Designing a minibinder for a Strongyloidea Focal_AT domain-containing protein

Target, the Focal_AT domain-containing protein from Strongyloidea: MIPQTGESYDKAIAQLKSQYQEPIRIITQMIKKLKSMKQCPNDYRSLRNNLNDIQAMLATLEKQGEIVNTTNMRTMVLETFSKEIQDEMAKKEFDSGSLWSMTNLLDNLSTAIRRKEHVDNRRDPVQGEPQIFSINVTVVSNL

Starting 65-residue binder: MAAIIEEIRRANDSGDPDNRQRIQERMEQLEQEIQQLFQSNDEDAREFAQELSDFLEIKKAIFFS

This is the structural model for those sequences.
């Protein structure tokens, strides 16, 4: 119960504000932003940019002392990705036989996004020619 | 009030019903303190009450969804 009187009450409120107002404001705004994010498109660049944004937001929350490895936080993070990525993560988690931490989810997202880049590059090859990526040069060059 | 705020900040959903009930009770206690703070004649106190209220809404949504 907060005292209703005078200087003692004002000092108690000022101390609470000085300690908590900024962290609470940052946490609240960051989580509101996360909840408002729309599902990103399923192309490599959109997915990579989204993952980078998510990782920065989670780092900010952790700096403020927020615990991010929770089921609800993982769900909110996953929902910002394309439906295709969400389905892939659900299948991989099920196949793994265990519930993922936030770190596990982020690692699997990163892997899936890199795989998407590889697939997209095959679909749109540069100059249309098969690439011989200096395979012979690499093998020969180091004796 | 400080102890209640700290407990809610660190709260996580462990799936333990006793922990879930305990955190719910703390949130109800904070809600009562916020309502008292809204009744203050001090504009700064009411502004802080609004910020605490917004924070509590977010934590409820995350913890209990």
């Amino acid at each position: 119960m907060i005292p209703q009187t005078g200087e003692s009450y004002d000092k108690a409120i000022a101390q609470l504000k000085s300690q908590y107002q900024e962290p609470i404001r940052i946490i609240t705004q960051m989580i509101k932003k996360l909840k408002s994010m729309k599902q990103c498109p399923n192309d490599y660049r959109s997915l990579r940019n989204n993952l980078n944004d998510i990782q920065a937001m989670l780092a900010t929350l952790e700096k403020q002392g927020e615990i991010v490895n929770t089921t609800n936080m993982r769900t909110m993070v996953l929902e910002t990705f394309s439906k295709e990525i969400q389905d892939e993560m659900a299948k991989k988690e099920f196949d793994s036989g265990s519930l993922w931490s936030m770190t596990n989810l982020l690692d699997n997202l990163s892997t899936a996004i890199r795989r998407k880049e590889h697939v997209d590059n095959r679909r749109d090859p540069v100059q249309g020619e098969p690439q011989i990526f200096s395979i012979n040069v690499t093998v020969v060059s180091n004796l | 009030m400080a102890a209640i705020i700290e407990e809610i900040r660190r709260a996580n959903d462990s799936g333990d019903p006793d922990n879930r009930q305990r955190i719910q009770e703390r949130m109800e206690q904070l809600e009562q303190e916020i309502q008292q703070l809204f009744q203050s004649n001090d504009e700064d106190a009411r502004e802080f009450a609004q910020e605490l209220s917004d924070f509590l809404e977010i934590k409820k949504a995350i913890f209990f969804s």

All structures and binding effects described here are computed predictions, and none has been measured in an experiment.

1. Problem: What do R10->I, E33->M and F48->D do to the starting binder? Solution: The candidate is predicted to bind much more weakly and has no reliable pose. In the starting binder, F48 rests against target L16, K17 and Q21, and E33 hydrogen-bonds to the backbone of target M1. A short, charged aspartate probably cannot replace the ring's packing, though any of the mutations could contribute.

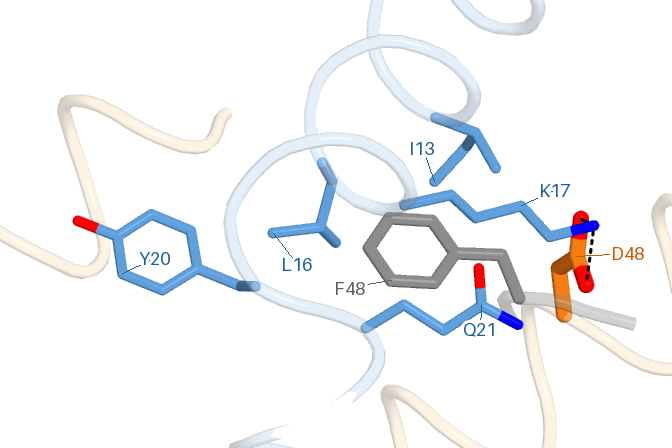
F48->D near target L16, K17 and Q21, with the old side chain gray, the new one orange and target residues blue. Here and below, any dashes link polar atoms that lie close in one sampled model; a bond that most other predictions lack is treated as absent in the text.

2. Problem: How does the starting binder respond to E6->W and F55->M? Solution: Predicted affinity is far lower, and the placement becomes uncertain. E6, in the binder's first helix, hydrogen-bonds to target Y20, while F55, in the third, lies against target I24. Tryptophan lacks glutamate's hydrogen-bond acceptors, which may matter here.

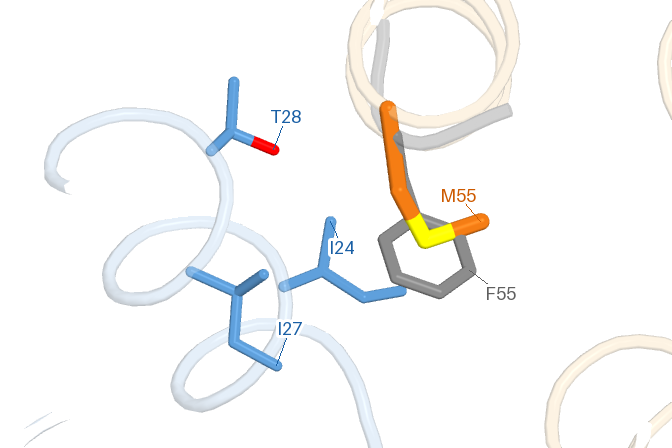
F55->M beside target I24, I27 and T28.

3. Problem: What follows from R9->Q, F55->V and F64->Y? Solution: These mutations are predicted to impair binding severely, leaving no trustworthy pose. Binder R9 lies along target Y20 and hydrogen-bonds to the backbone of target Q64, and a shorter glutamine may not reach both. The ring against target I24 also goes, while binder F64 has no lasting contact to lose.

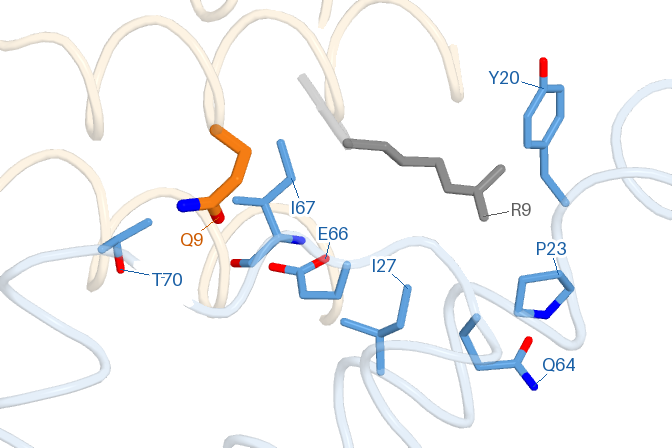
R9->Q laid onto the earlier design's pose, near target Y20 and Q64.

4. Problem: What is the effect of E6->N with F48->V? Solution: The pair is predicted to destabilize the complex greatly, and no dependable structure emerges. Both binder side chains get shorter, so asparagine may fall short of target Y20, and valine may leave target L16 and K17 uncovered.

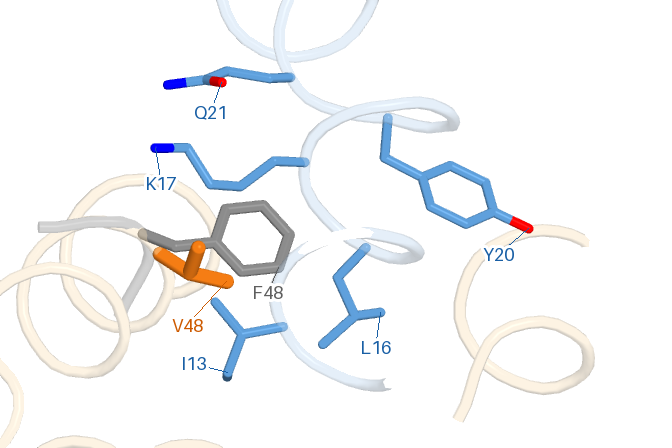
F48->V near target L16, K17 and Y20.

5. Problem: How do D42->S and E51->D affect the starting binder? Solution: This candidate is predicted to bind more tightly and becomes the current lead. Serine removes a negative charge close to target D10, probably easing repulsion. Binder D51 preserves the hydrogen bond to target Q21 and the salt bridge to R25, and packs against I24 and R25. Binder S40, D44 and A45 also pick up contacts with target Y9 or K17, while binder L37 loosens from target I13.

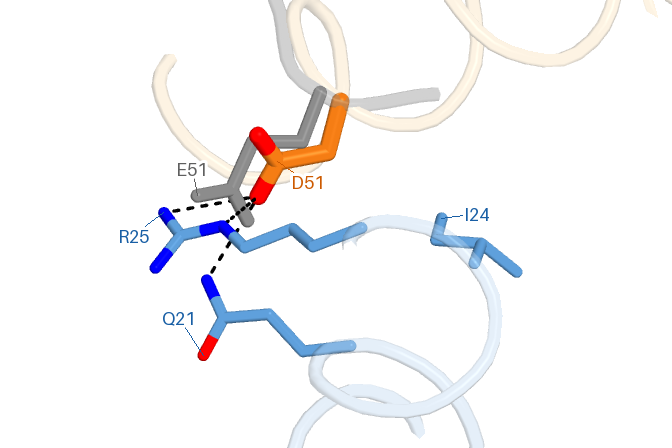
E51->D beside target Q21, I24 and R25.

6. Problem: What happens when the current lead takes A2->F, K59->R and I62->V? Solution: Predicted affinity is lower. Binder F2 adds packing with target L16 and Q19, and R59 retains the salt bridge to target E66. However, the smaller V62 loses target I31 while still touching M76, so reduced hydrophobic packing is a plausible cause.

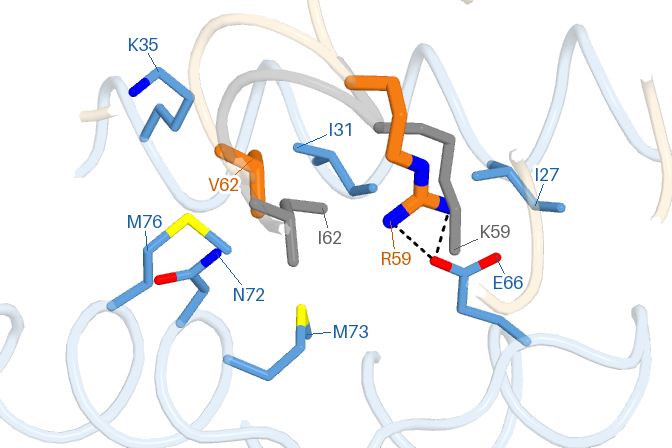
I62->V and K59->R near target I31, E66 and M76.

7. Problem: How does the current lead fare with R10->K and I58->L? Solution: It is predicted to bind more weakly. Binder position 10 only grazes target I67 with either side chain, and L58 keeps target I31 and K32 while adding T28. These contacts do not explain the decline.

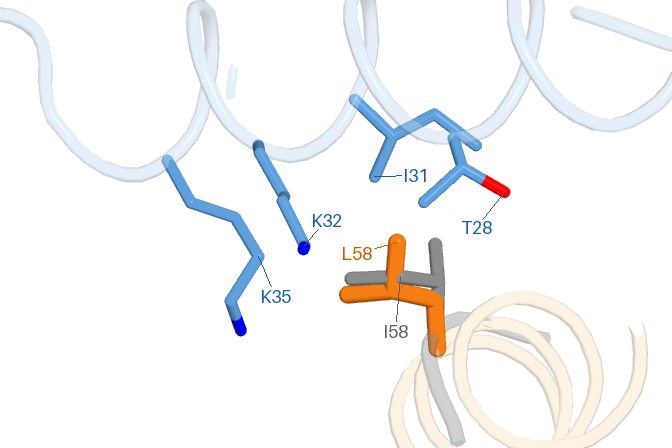
I58->L beside target T28, I31 and K32.

8. Problem: What comes of L37->M, D54->L and K59->W? Solution: The combination is predicted to destabilize the complex strongly. Binder W59 packs against target I31 and E66 but cannot form lysine's salt bridge. L54 gains packing with target T28 and K32, and M37 stays peripheral. Although binder R9 now pairs with target E66, binder S40 loses its hydrogen bond to target Y9. The added hydrophobic contacts apparently fail to compensate.

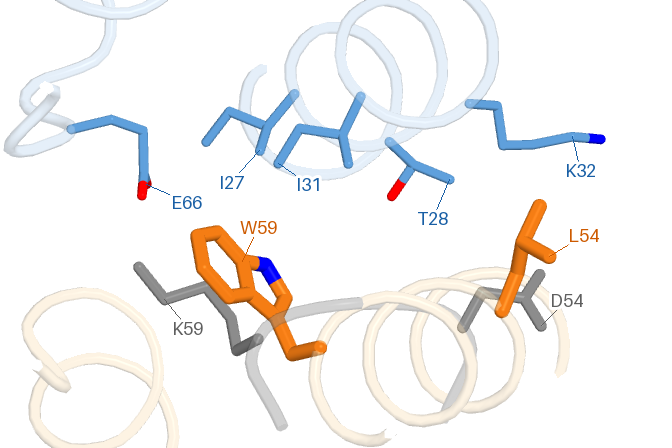
K59->W and D54->L near target T28, I31, K32 and E66.

9. Problem: What do I58->A, A61->D and F63->I change? Solution: Together they are predicted to improve binding, and this candidate becomes the current lead. Binder A61 hardly reaches target K35, whereas D61 forms a salt bridge with it. The small A58 still touches target I31 and trades K32 for T28, and the backbone of I63 hydrogen-bonds to target N72. The new charge pair is a likely contributor, but it is not tested alone.

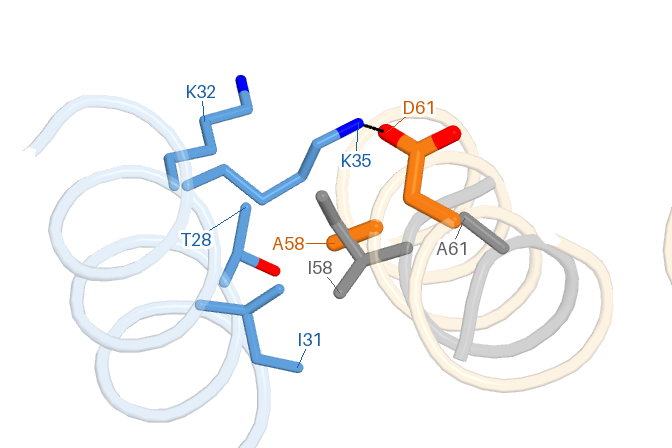
I58->A and A61->D near target T28, I31 and K35.

10. Problem: What is the result of I5->T, L52->R and I62->A? Solution: Predicted affinity drops sharply, and the binder cannot be placed with confidence. In the current lead, I5 packs against target Y20, L52 against I24, and I62 against I31, M73 and M76. Making these side chains polar, charged or small probably strips away hydrophobic support along the interface.

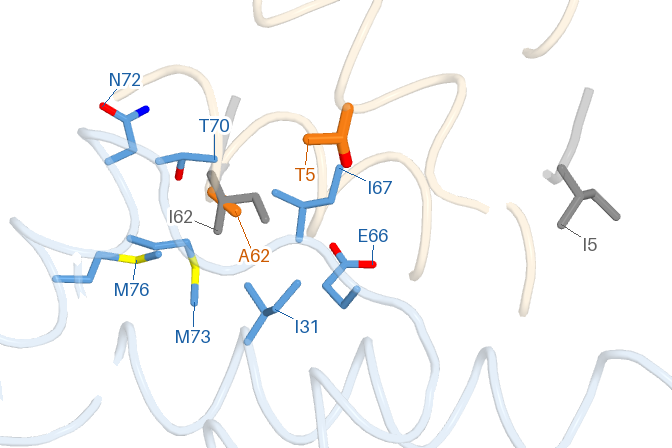
I62->A and I5->T, shown with target residues including I31, M73 and M76.

11. Problem: How do R10->D and S65->D affect the current lead? Solution: Predicted affinity is about the same, so neither is kept. Position 10 stays at the margin, near target G65 and I67. Binder D65 gains a salt bridge to target K35, but binder D13 loses its contacts with target T70 and T71. The gain and loss may cancel.

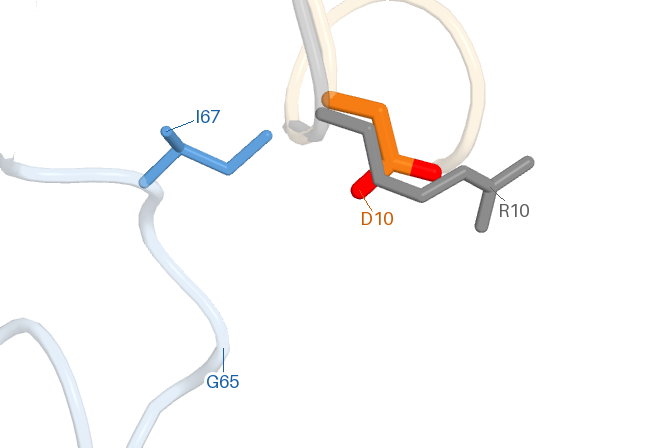
R10->D near target G65 and I67.

12. Problem: What follows from L52->V and K59->H? Solution: The candidate is predicted to bind far more weakly. Binder V52 scarcely reaches target I24, which leucine packs against. H59 touches target I31, but offers E66 a hydrogen bond in place of a salt bridge, probably because histidine is mostly uncharged. Binder I62 also loses target M73.

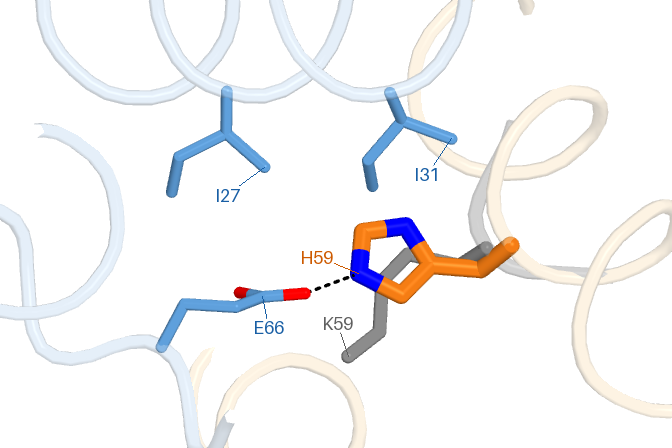
K59->H beside target I31 and E66.

13. Problem: What do D44->I, F48->W and F55->L do? Solution: They are predicted to impair binding. Binder W48 spreads further, onto target I13, Q21 and I24, and L55 still packs against I24 and I27. However, I44 exchanges the salt bridge to target K17 for packing, and binder E6 loses its hold on target Y20. Those polar contacts may be worth more than the extra coverage.

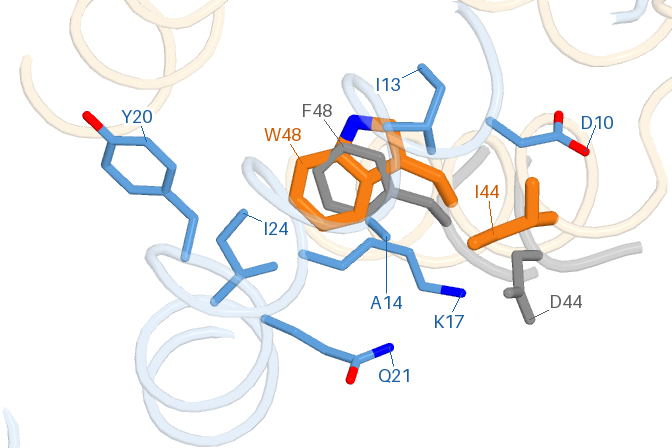
F48->W and D44->I near target I13, K17 and Y20.

14. Problem: How does the current lead respond to E47->G, F55->Y and I62->H? Solution: Predicted affinity is much lower. Glycine gives up binder E47's salt bridges to target K17 and R25 and its hydrogen bond to Q21. H62 puts a polar ring against target I31 and M73 and loses M76, while Y55 packs much as phenylalanine does. The changes at 47 and 62 are the likelier causes.

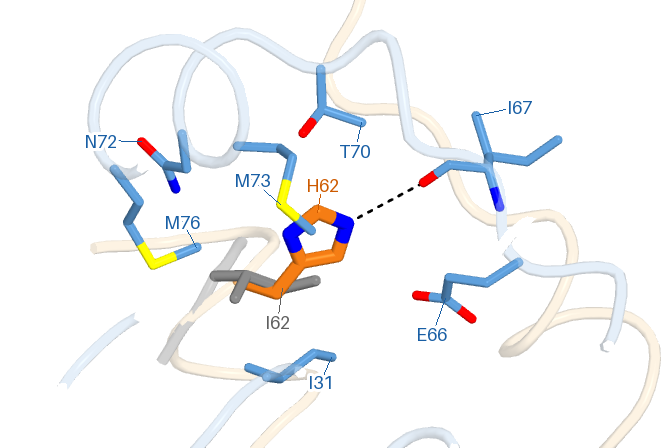
I62->H near target I31, M73 and M76.

15. Problem: What is the effect of A45->Y with L52->E? Solution: A large loss of affinity is predicted, with no credible pose. Binder A45 fits against target Y9 and I13, where tyrosine may be too bulky. Glutamate at 52 would bring a charge next to hydrophobic target I24.

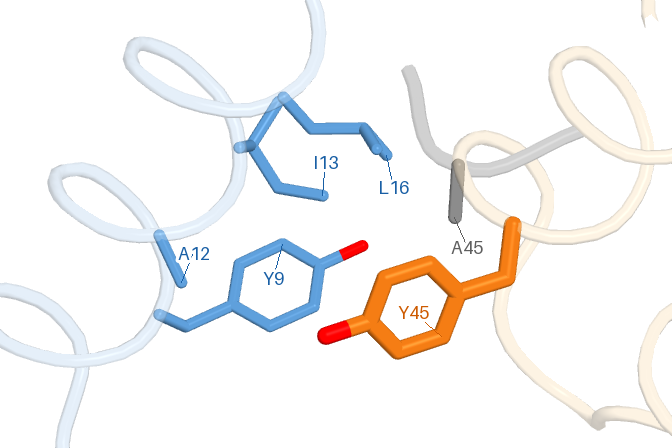
A45->Y beside target Y9, I13 and L16.

16. Problem: What comes of A3->E, R10->Q and F55->G? Solution: These mutations are predicted to stabilize the complex, making this candidate the current lead. Binder G55 gives up the ring's packing against target I24 and I27, position 3 still has no lasting contact, and Q10 only brushes target I67. Elsewhere, binder A2 and R9 regain contacts with target Y20, and N12 moves from target T70 to I67, while binder D13 loses some contacts. The binder may settle differently without the ring, but the contacts do not clearly explain the gain.

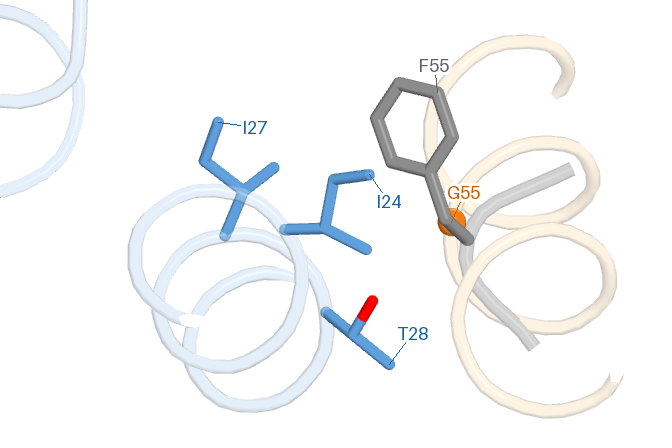
F55->G near target I24, I27 and T28.

Candidate 16 is the best overall and is predicted to bind far more tightly than the starting binder. It carries D42->S, E51->D, I58->A, A61->D, F63->I, A3->E, R10->Q and F55->G, and its interface is modelled with confidence.

Final binder: MAEIIEEIRQANDSGDPDNRQRIQERMEQLEQEIQQLFQSNSEDAREFAQDLSDGLEAKKDIIFS

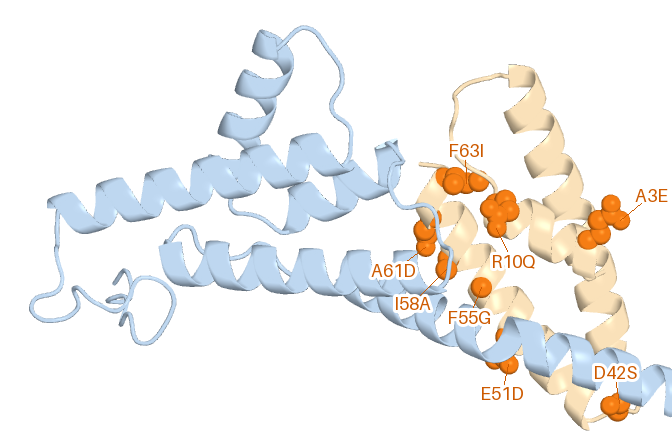
The final complex, with the target pale blue, the binder pale orange and side chains that differ from the start as orange spheres.

What does this target want from a binder? Because mutations are always tested in groups, each preference is an inference. The predictions favor phenylalanine at binder position 48 against target L16, K17 and Y20, isoleucine at 62 against target I31 and M73, and leucine at 52, which meets target I24 in earlier leads. Binder I5, E6 and R9 supply packing and hydrogen bonds around target Y20.

They also favor complementary charges: acidic binder residues at 44, 47 and 51 facing target K17 and R25, aspartate at 61 facing target K35, and lysine at 59 facing target E66. Small side chains suit binder positions 45 and 58, and position 55 can be glycine.

The predictions argue against a negative charge near target D10, against shrinking binder positions 48, 52 and 62 or making them polar, and against trading salt bridges for hydrophobic bulk.